# Antibody variants against the putative mRNA interferase YoeB

Target, the putative mRNA interferase YoeB from Bacteroidota: MYNIDFTSYALEDLAKLKKSEPKAFKKVTKLIEELRTHPEMGTGHPKPLGSNRVGEWSRKITDKHRLIYTIDNEQIIVLVISAYGHYDDK

Starting antibody Fv, numbered sequentially along each chain: VH: EVQLVQSGAEVKKPGSSVKVSCKASGYTFTNHFISWVRQAPGQGLEWMGEINPDSGYTYYAQKFQGRVTITADESTSTAYMELSSLRSEDTAVYYCARDFDEIRLGFAYWGQGTLVTVSS VL: NFMLTQPHSVSESPGKTVTISCTRSSGSTINEFLQWYQQRPGSAPTTVIYRASIRSSGVPDRFSGSIDSSSNSASLTISGLKTEDEADYYCQSEVFSSLSHVFGGGTKLTVL

Predicted starting complex, target first:
């Protein structure tokens, strides 16, 4: 089981979703629960990111929003970095 | 100033329902979540659920799913909690609480509490 | 599921310092979205600390909160203890994975 850590930025993103987009919030909480056991597979099309985001992973929350996180397999920790917006938006 | 004023104490029979009100003032009602938290005699605090009055969207603790209904009336700035199929274990003080300005998490302001006694 | 564990009771003499712990069960790292509430007998709870370390309005400087990631715990510290501090204290956190809030079991503080 992985311990789930959150950045302050990620916690602010989650609070925004909870207030304004309850369907997205419901989806992201299910994704976060999956990270505890299977951070590299499951729903939301988990994939590793490249370029200047190497070491980060993405899962789809909605068309607009992505869950971004890192996985530390030595310490068994997942760090949730952000949960609002899309990393490819201009 | 923020105030949450709850309806008065109630005595109920097993199998009935209770509906507790929480009238909010001193802030924009739709900007903040209202949660319901109960406390059985001599026991700790137990979160039951919450509502976003802006959207009407609700979140319920699994333990109460199917028995609790939380609603909000914007025109009166009042939230309601209804608990059905009452049992003696539901005897408790029921509190409403509003979230924080900054983070929308936790309970910044609390109502005075409403004692609900379920007895045969 | 996730639990917050507190000592059942603590006691200390007036003028001294007491620390109340709140330990999160495995499966989630404790984070800054943790609150502390004070409840005097017969009264509604009131907020003492929010976001792990920020004092609520009107709360004296002698109340402070902190997090220790290595023990997966939060602490409420009350220095210069006064008899009026005698109360029950609860920690609370949000559990995003279950869309819920969780309270610790509560700690009765006795001021001897």
């Amino acid at each position: 089981m992985y311990n789930i850590d959150f950045t302050s930025y990620a916690l602010e993103d989650l609070a925004k979703l909870k207030k304004s987009e309850p369907k997205a919030f419901k989806k992201v909480t299910k994704l976060i629960e999956e990270l505890r056991t299977h951070p590299e597979m499951g729903t939301g099309h988990p994939k590793p990111l490249g370029s200047n985001r190497v070491g980060e992973w993405s899962r789809k929350i909605t068309d607009k929003h992505r869950l971004i996180y890192t996985i530390d397999n030595e310490q068994i920790i997942v760090l949730v970095i952000s949960a609002y917006g899309h990393y490819d938006d201009k | 100033e923020v105030q949450l004023v709850q309806s008065g104490a109630e005595v109920k029979k097993p199998g009935s329902s209770v509906k507790v009100s929480c009238k909010a003032s001193g802030y924009t009602f739709t900007n903040h979540f209202i949660s319901w938290v109960r406390q059985a005699p001599g026991q700790g605090l137990e979160w039951m659920g919450e509502i976003n009055p802006d959207s009407g969207y609700t979140y319920y603790a699994q333990k109460f799913q199917g028995r609790v209904t939380i609603t909000a009336d914007e025109s009166t700035s009042t939230a309601y909690m209804e608990l059905s199929s009452l049992r003696s274990e539901d005897t408790a003080v029921y509190y409403c609480a509003r979230d924080f300005d900054e983070i929308r998490l936790g309970f910044a302001y609390w109502g005075q509490g409403t004692l609900v006694t379920v007895s045969s | 599921n996730f639990m917050l564990t507190q000592p059942h009771s603590v006691s200390e003499s007036p003028g001294k310092t007491v620390t109340i712990s709140c330990t999160r069960s495995s499966g989630s790292t404790i984070n800054e979205f943790l609150q502390w509430y004070q409840q005097r007998p017969g009264s509604a709870p009131t907020t003492v600390i929010y976001r792990a370390s920020i004092r609520s309005s009107g709360v004296p400087d002698r109340f402070s909160g902190s997090i220790d990631s290595s023990s997966n715990s939060a602490s409420l510290t009350i220095s210069g203890l006064k008899t009026e501090d005698e109360a029950d204290y609860y920690c609370q956190s949000e559990v995003f994975s279950s869309l819920s809030h969780v309270f610790g079991g509560g700690t009765k503080l006795t001021v001897l």

All structures and outcomes here are computed predictions, not measurements.

## 1. Light F33I/E94Q

Problem: What effect does light F33I/E94Q have on complex formation?

Solution: It is predicted to have little effect, so the starting sequence remains the working design. Light Ile33 rests against target Leu11, as Phe33 does. Light Gln94 gives up the glutamate's salt bridge to target Lys18 and only grazes Lys18 and Phe25. Elsewhere, light Phe96 gains contact with target Phe6, while light Gly27 loses a backbone hydrogen bond to target Asn3. This salt bridge appears dispensable, or its loss is offset.

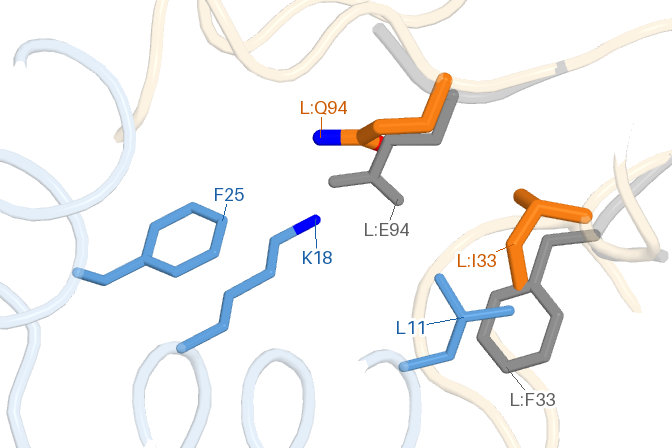
Light F33I/E94Q, with old side chains in gray, new ones in orange, and target Leu11, Lys18 and Phe25 in blue. Each close-up shows one of several predicted models, with close polar atoms joined by dashes; the text counts only contacts that most of the models share.

## 2. Heavy Y59T/light N31S

Problem: True or false: heavy Y59T/light N31S would outperform the working design.

Solution: False; it is predicted to bind far worse and is dropped. In the working design, heavy Tyr59 lies against target Phe25, while light Asn31 only brushes target Phe6. The variant cannot be placed reliably on the target. Threonine may be too short to replace the aromatic contact, though the two mutations are not tested separately.

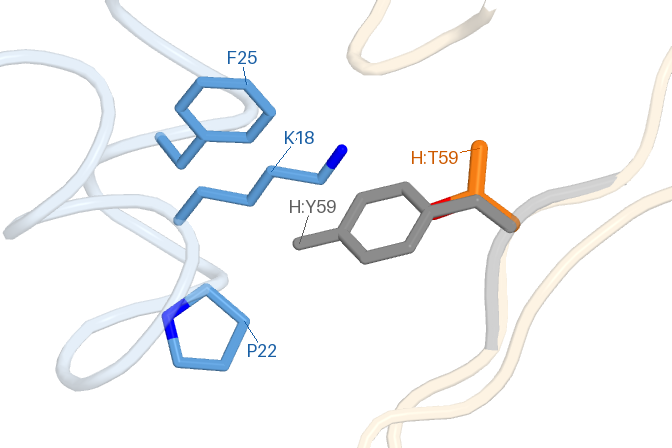
Heavy Y59T, laid onto the earlier design's pose, with target Lys18, Pro22 and Phe25.

## 3. Heavy Y57H/light F96L

Problem: What does heavy Y57H/light F96L do to affinity?

Solution: It lowers predicted affinity sharply, and neither mutation is kept. Heavy Tyr57 covers target Pro22, and light Phe96 in CDR-L3 sits among target Leu11, Leu14 and Phe25. No dependable structure emerges for the variant. Both replacements are smaller, so poorer coverage of these nonpolar surfaces is a plausible cause.

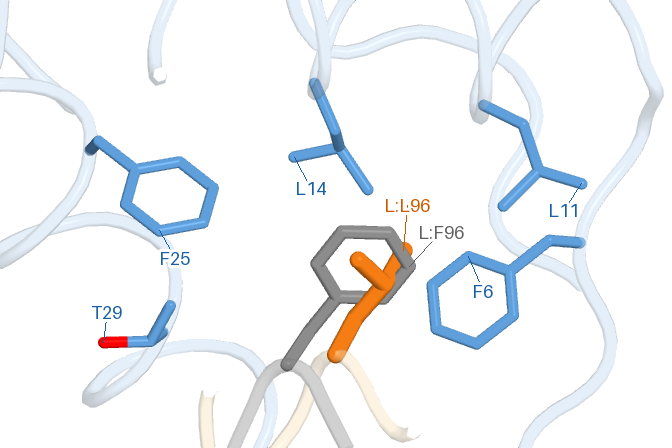
Light F96L with target Phe6, Leu11, Leu14, Phe25 and Thr29.

## 4. Heavy S55N

Problem: Does heavy S55N improve complementarity with the target?

Solution: Yes, modelled binding improves greatly, and this variant becomes the working design. Heavy Ser55 in CDR-H2 has no lasting target contact, whereas Asn55 just reaches target Lys19 and Pro22. The gain belongs to this single mutation, but such light contacts hardly explain its size. The amide may help settle the loop.

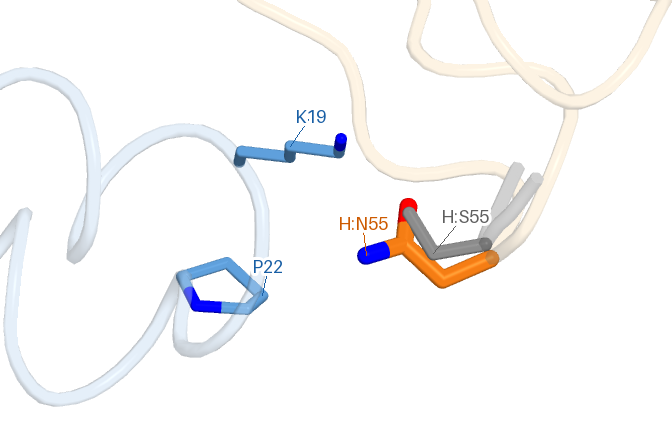
Heavy S55N with target Lys19 and Pro22.

## 5. Heavy E50R/light S26T

Problem: Should heavy E50R/light S26T go into an affinity-maturation round?

Solution: No; it is expected to undermine binding severely and is left out. Heavy Glu50 forms a salt bridge with target Lys18, while light Ser26 has no consistent target partner. The variant's placement is uncertain. Arginine would put a positive charge beside the lysine, making the heavy mutation the likelier cause.

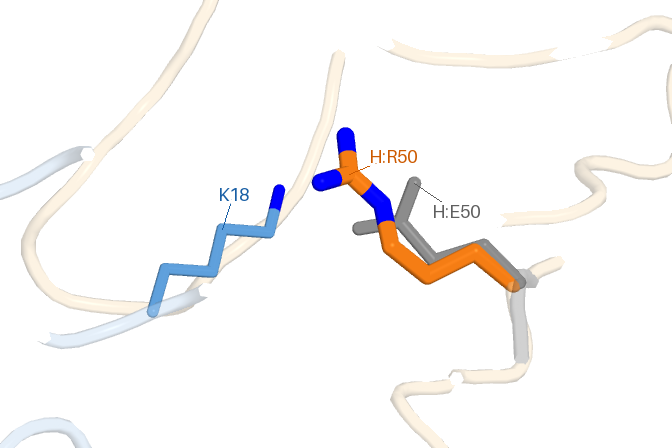
Heavy E50R, laid onto the earlier design's pose, with target Lys18.

## 6. Heavy Y59N/light E32Q

Problem: Does heavy Y59N/light E32Q reduce the antibody's hold on the target?

Solution: Yes, the predicted hold is much weaker, so the working design stands. Heavy Tyr59 presses on target Lys18 and Phe25. Light Glu32 hydrogen-bonds to target Ser8 and touches Leu11, but lies near the like charge of target Glu12. Glutamine should ease that repulsion, yet the variant has no convincing binding arrangement. Tyr59 again seems hard to replace, although the light mutation may share the blame.

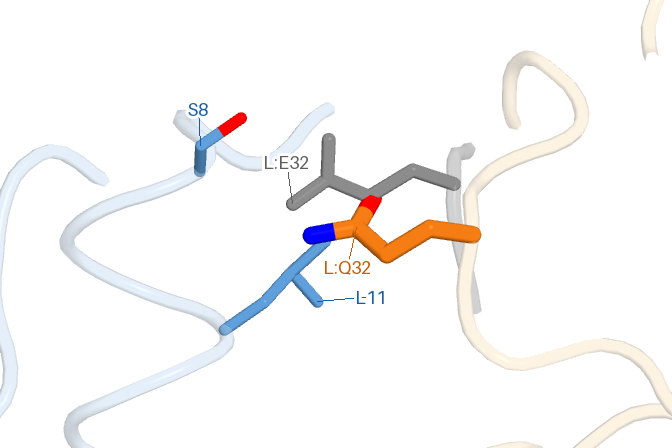
Light E32Q with target Ser8 and Leu11.

## 7. Light F33S/E94Y

Problem: How does light F33S/E94Y affect complex formation?

Solution: Complex formation is predicted to be favoured, and both mutations join the working design. Light Phe33 contacts target Leu11 and Ala15, whereas Ser33 only skims Leu11. Light Tyr94 trades the salt bridge to target Lys18 for packing against Lys18 and Phe25, and light Phe96 picks up target Phe6. A ring can cover both the lysine's hydrocarbon stem and the nearby phenylalanine, which may outweigh the lost contacts, but the credit goes to the pair.

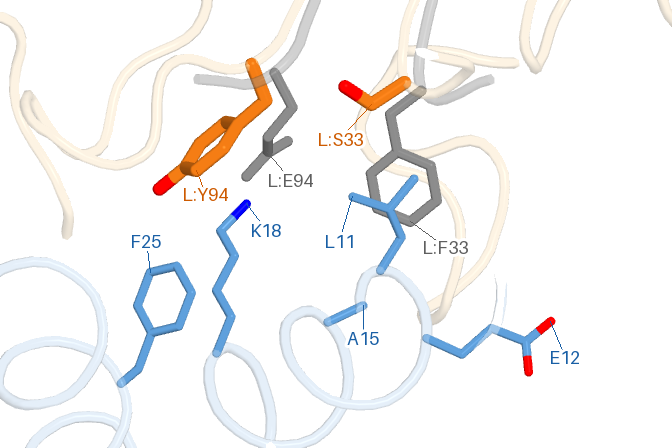
Light F33S/E94Y with target Leu11, Glu12, Ala15, Lys18 and Phe25.

## 8. Light G27Q

Problem: True or false: light G27Q would bind better than the working design.

Solution: False; the two are predicted to roughly tie, and glycine stays. Light Gly27 in CDR-L1 hydrogen-bonds through its backbone to target Arg36. Gln27 instead makes glancing contact with target Met1, Tyr2, Asn3, Ile4 and Arg36. Its longer reach apparently adds little without a snug fit.

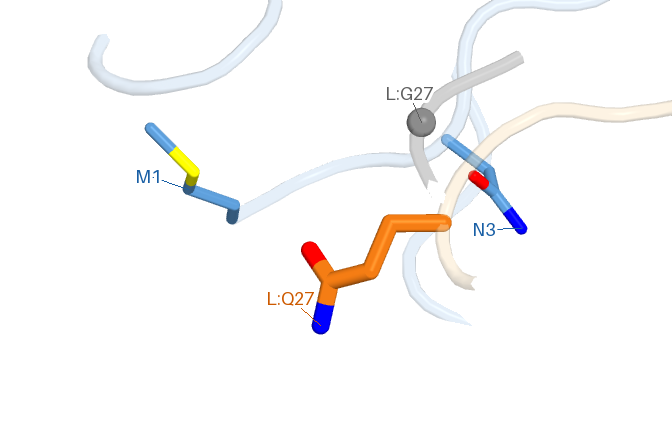
Light G27Q with target Met1 and Asn3, the old binder laid onto the new pose.

## 9. Heavy E50Y/light E32D

Problem: What happens to affinity with heavy E50Y/light E32D?

Solution: Computed affinity falls steeply, and the variant is set aside. Heavy Tyr50 loses the salt bridge to target Lys18 and finds no stable substitute. The antibody also sits differently: light Glu32 bonds to target Ser8, but Asp32 meets target Asn3 and forms a salt bridge with Arg36. A new ion pair in a shifted complex is thus no assurance of improvement.

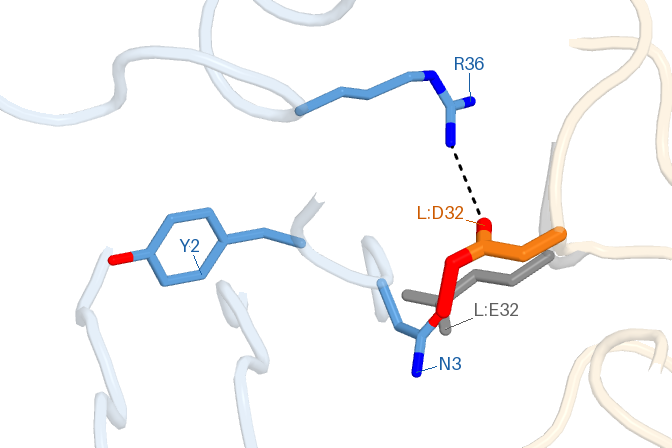
Light E32D with target Tyr2, Asn3 and Arg36, the old binder laid onto the new pose.

## 10. Heavy E50P/light L99G

Problem: Does heavy E50P/light L99G make the interface more complementary?

Solution: No, predicted binding is far worse, and the working design is unchanged. The mutations remove heavy Glu50's salt bridge to target Lys18 and light Leu99's packing against target Phe25, Lys26 and Thr29. The resulting complex is too uncertain to interpret. Besides deleting those contacts, rigid proline and flexible glycine could each disturb the backbone.

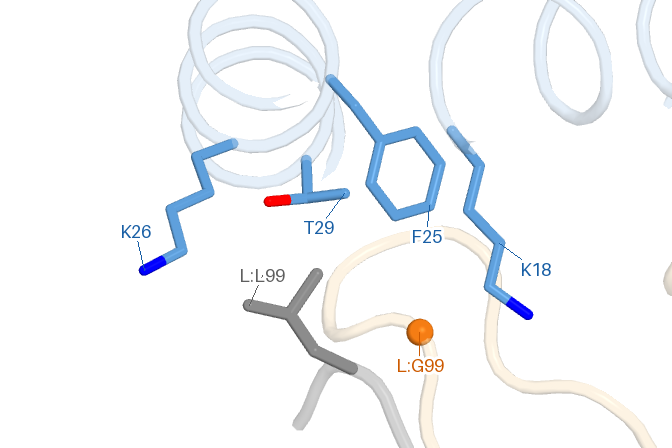
Light L99G, laid onto the earlier design's pose, with target Lys18, Phe25, Lys26 and Thr29.

## 11. Heavy F33Q/light E32F

Problem: Does heavy F33Q/light E32F belong in an affinity-maturation round?

Solution: It is optional; predicted binding is about the same, and it is not carried forward. Heavy Phe33 lies on target Lys18 and Lys19, whereas Gln33 touches and hydrogen-bonds to target Ser8. That serine is light Glu32's former partner, and light Phe32 now meets the nonpolar target residues Ile4 and Phe6. Because the antibody docks differently, the tie says little about whether the original arrangement tolerates either mutation.

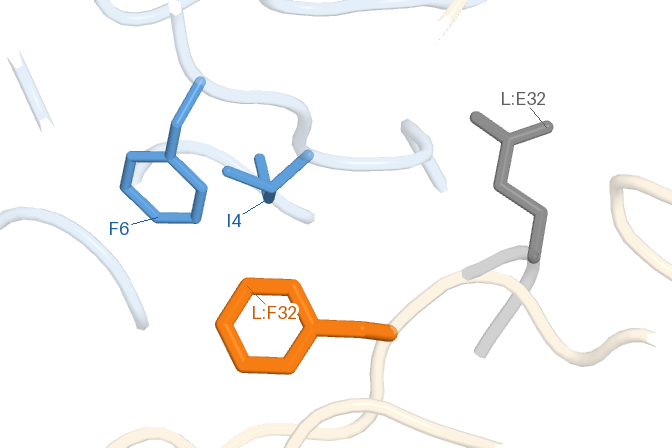
Light E32F with target Ile4 and Phe6, the old binder laid onto the new pose.

## 12. Heavy D54Y/Y57L

Problem: Does heavy D54Y/Y57L loosen the hold on the target?

Solution: Yes, the modelled hold is reduced, so both mutations are discarded. Heavy position 54 makes no persistent contact with either side chain. Heavy Leu57 still covers target Pro22 but loses the tyrosine's packing and hydrogen bond with target Lys26. Packing also lapses between heavy Tyr59 and target Lys18 and Phe25, and between light Glu32 and target Ser8. Tyrosine probably suits position 57 because it offers both a ring and a hydroxyl.

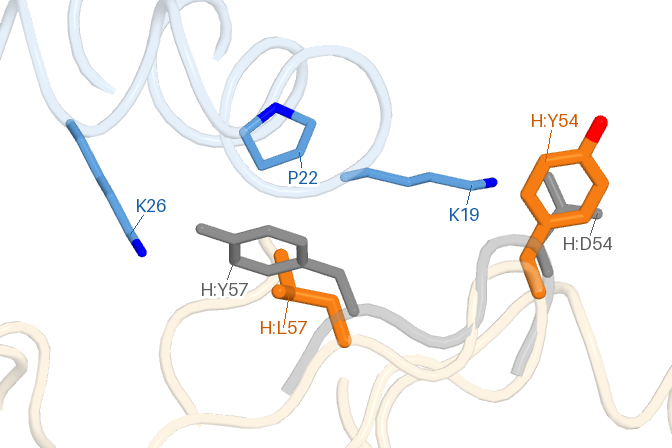
Heavy D54Y/Y57L with target Lys19, Pro22 and Lys26.

## 13. Heavy N31T/light V95D

Problem: What outcome for complex formation would you expect from heavy N31T/light V95D?

Solution: Complex formation is predicted to be favoured, and the variant becomes the working design. Heavy Asn31 in CDR-H1 scarcely reaches target Lys19, while Thr31 makes a backbone hydrogen bond to it. Light position 95 has no settled target contact as valine or aspartate, but nearby light Ser97 gains a hydrogen bond to target Glu33. Either mutation may act by adjusting how its loop sits.

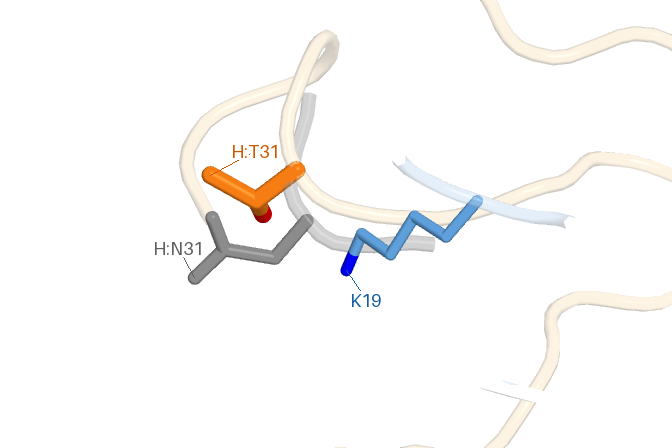
Heavy N31T with target Lys19.

## 14. Light S97N/H101Y

Problem: True or false: light S97N/H101Y would beat the working design at binding.

Solution: False; the prediction is a near tie, and neither mutation is adopted. Light Ser97 hydrogen-bonds to target Glu33 and Arg36, whereas Asn97 merely brushes Glu33. Light Tyr101 turns the histidine's faint contact with target Lys18 into a hydrogen bond, and heavy Arg104 gains a salt bridge with target Glu12. The polar gains and losses may cancel.

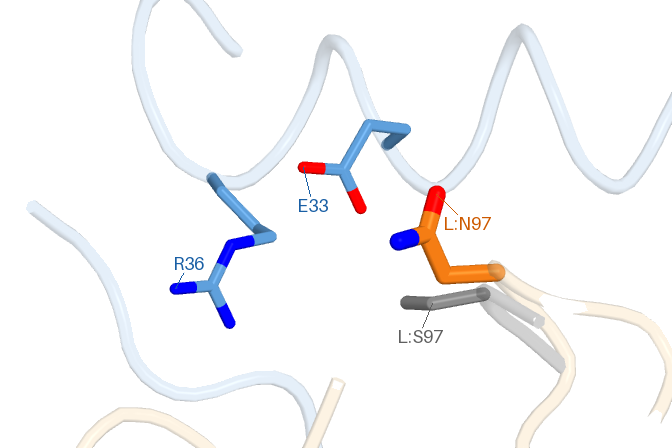
Light S97N with target Glu33 and Arg36.

## 15. Heavy I103Y/light S28Y

Problem: What does heavy I103Y/light S28Y do to affinity?

Solution: It leaves expected affinity essentially unchanged, so the working design stays. Heavy Ile103 in CDR-H3 has no firm contact, but Tyr103 spreads over target Glu12, Ala15, Lys16 and Lys19. Light Tyr28 exchanges the serine's backbone hydrogen bond to target Asn3 for packing against Ile4, Phe6 and Arg36. Light Gly27 also gains a backbone bond with target Ile4. The contacts do not explain why this wider coverage brings no benefit.

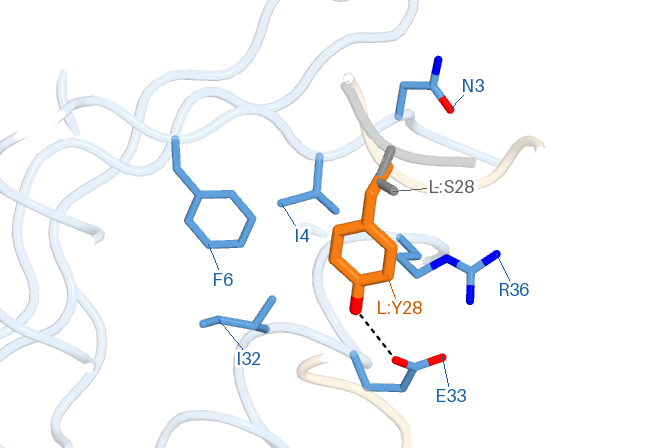
Light S28Y with target Asn3, Ile4, Phe6, Ile32, Glu33 and Arg36.

## 16. Heavy T31I/light Y94V

Problem: Does heavy T31I/light Y94V improve the fit to the target?

Solution: No, computed binding worsens greatly, and the variant is rejected. Heavy Ile31 keeps the backbone hydrogen bond to target Lys19, but light Val94 loses the tyrosine's contacts with target Lys18 and Phe25. A new hydrogen bond from heavy Tyr59 to the target Lys18 backbone and packing of light Ser97 against target Glu33 do not compensate. Valine's short reach is the likelier explanation, though it is not isolated.

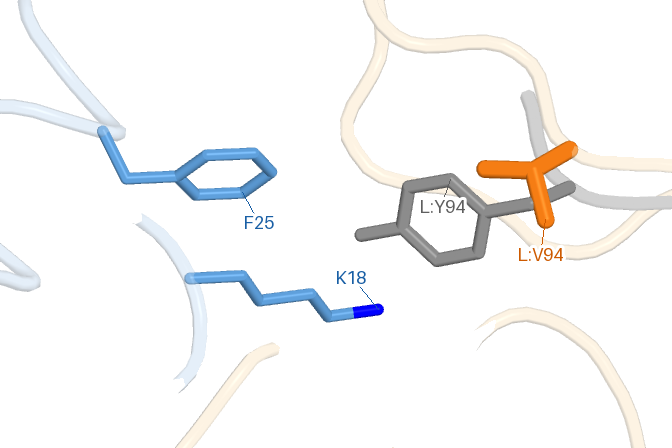
Light Y94V with target Lys18 and Phe25.

## 17. Heavy R104S/light T29S

Problem: Should heavy R104S/light T29S advance to affinity maturation?

Solution: It is optional; modelled binding seems unaffected, and the mutations are not retained. Heavy position 104 has no regular target partner before or after. Light Ser29 preserves the threonine's contact with target Asp5 and adds a hydrogen bond between its backbone and that of target Ile4. Heavy Ile103 gains contact with target Leu11 and Glu12, while light Ser33 loses Leu11. Neither original side chain appears essential.

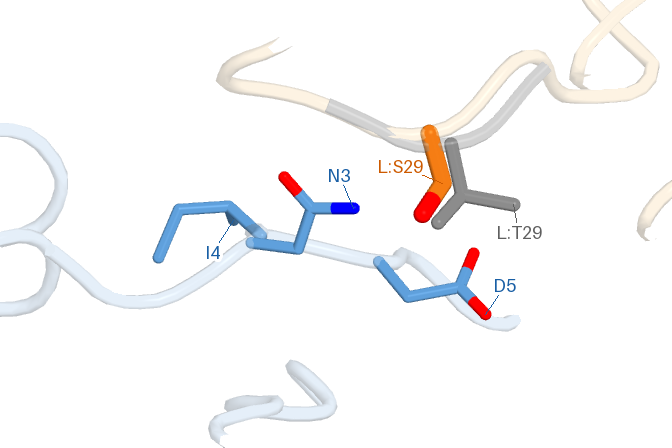
Light T29S with target Asn3, Ile4 and Asp5.

## What this target wants from a binder

The best design overall is variant 13, which carries heavy N31T/S55N and light F33S/E94Y/V95D. It is predicted to bind far better than the start, with a confidently modelled interface.

Its sequence: VH: EVQLVQSGAEVKKPGSSVKVSCKASGYTFTTHFISWVRQAPGQGLEWMGEINPDNGYTYYAQKFQGRVTITADESTSTAYMELSSLRSEDTAVYYCARDFDEIRLGFAYWGQGTLVTVSS VL: NFMLTQPHSVSESPGKTVTISCTRSSGSTINESLQWYQQRPGSAPTTVIYRASIRSSGVPDRFSGSIDSSSNSASLTISGLKTEDEADYYCQSYDFSSLSHVFGGGTKLTVL

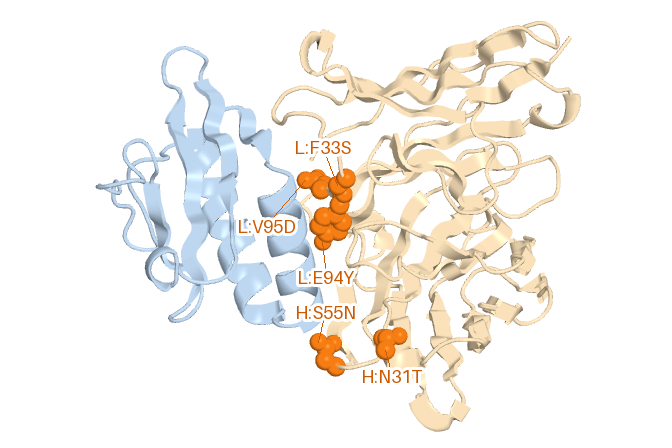
The final complex, with the target in pale blue, the binder in pale orange, and side chains that differ from the start as orange spheres.

The predictions favour large nonpolar and aromatic side chains against the target's helical face. Light Phe96 covers target Phe6, Leu11, Leu14, Phe25 and Thr29, with light Leu99 alongside. Light Tyr94 and heavy Tyr59 both meet target Lys18 and Phe25, and heavy Tyr57 spans target Pro22 and Lys26.

They also favour glutamate at heavy 50, paired with target Lys18. Every variant replacing it fares far worse, whereas the acid at light 94 can go. Around this core, they favour asparagine at heavy 55 and retain hydrogen bonds from heavy Thr31 and Asn52 to target Lys19, light Glu32 to target Ser8, and light Ser97 to target Glu33 and Arg36.

The predictions argue against removing or reversing the charge at heavy 50, and against shrinking heavy 57 or 59 or light 94, 96 or 99, although all of these inferences rest on paired mutations. Light 33 accepts smaller side chains in the combinations tried, while extra bulk at light 27, light 28 or heavy 103 adds contact without a predicted gain in binding.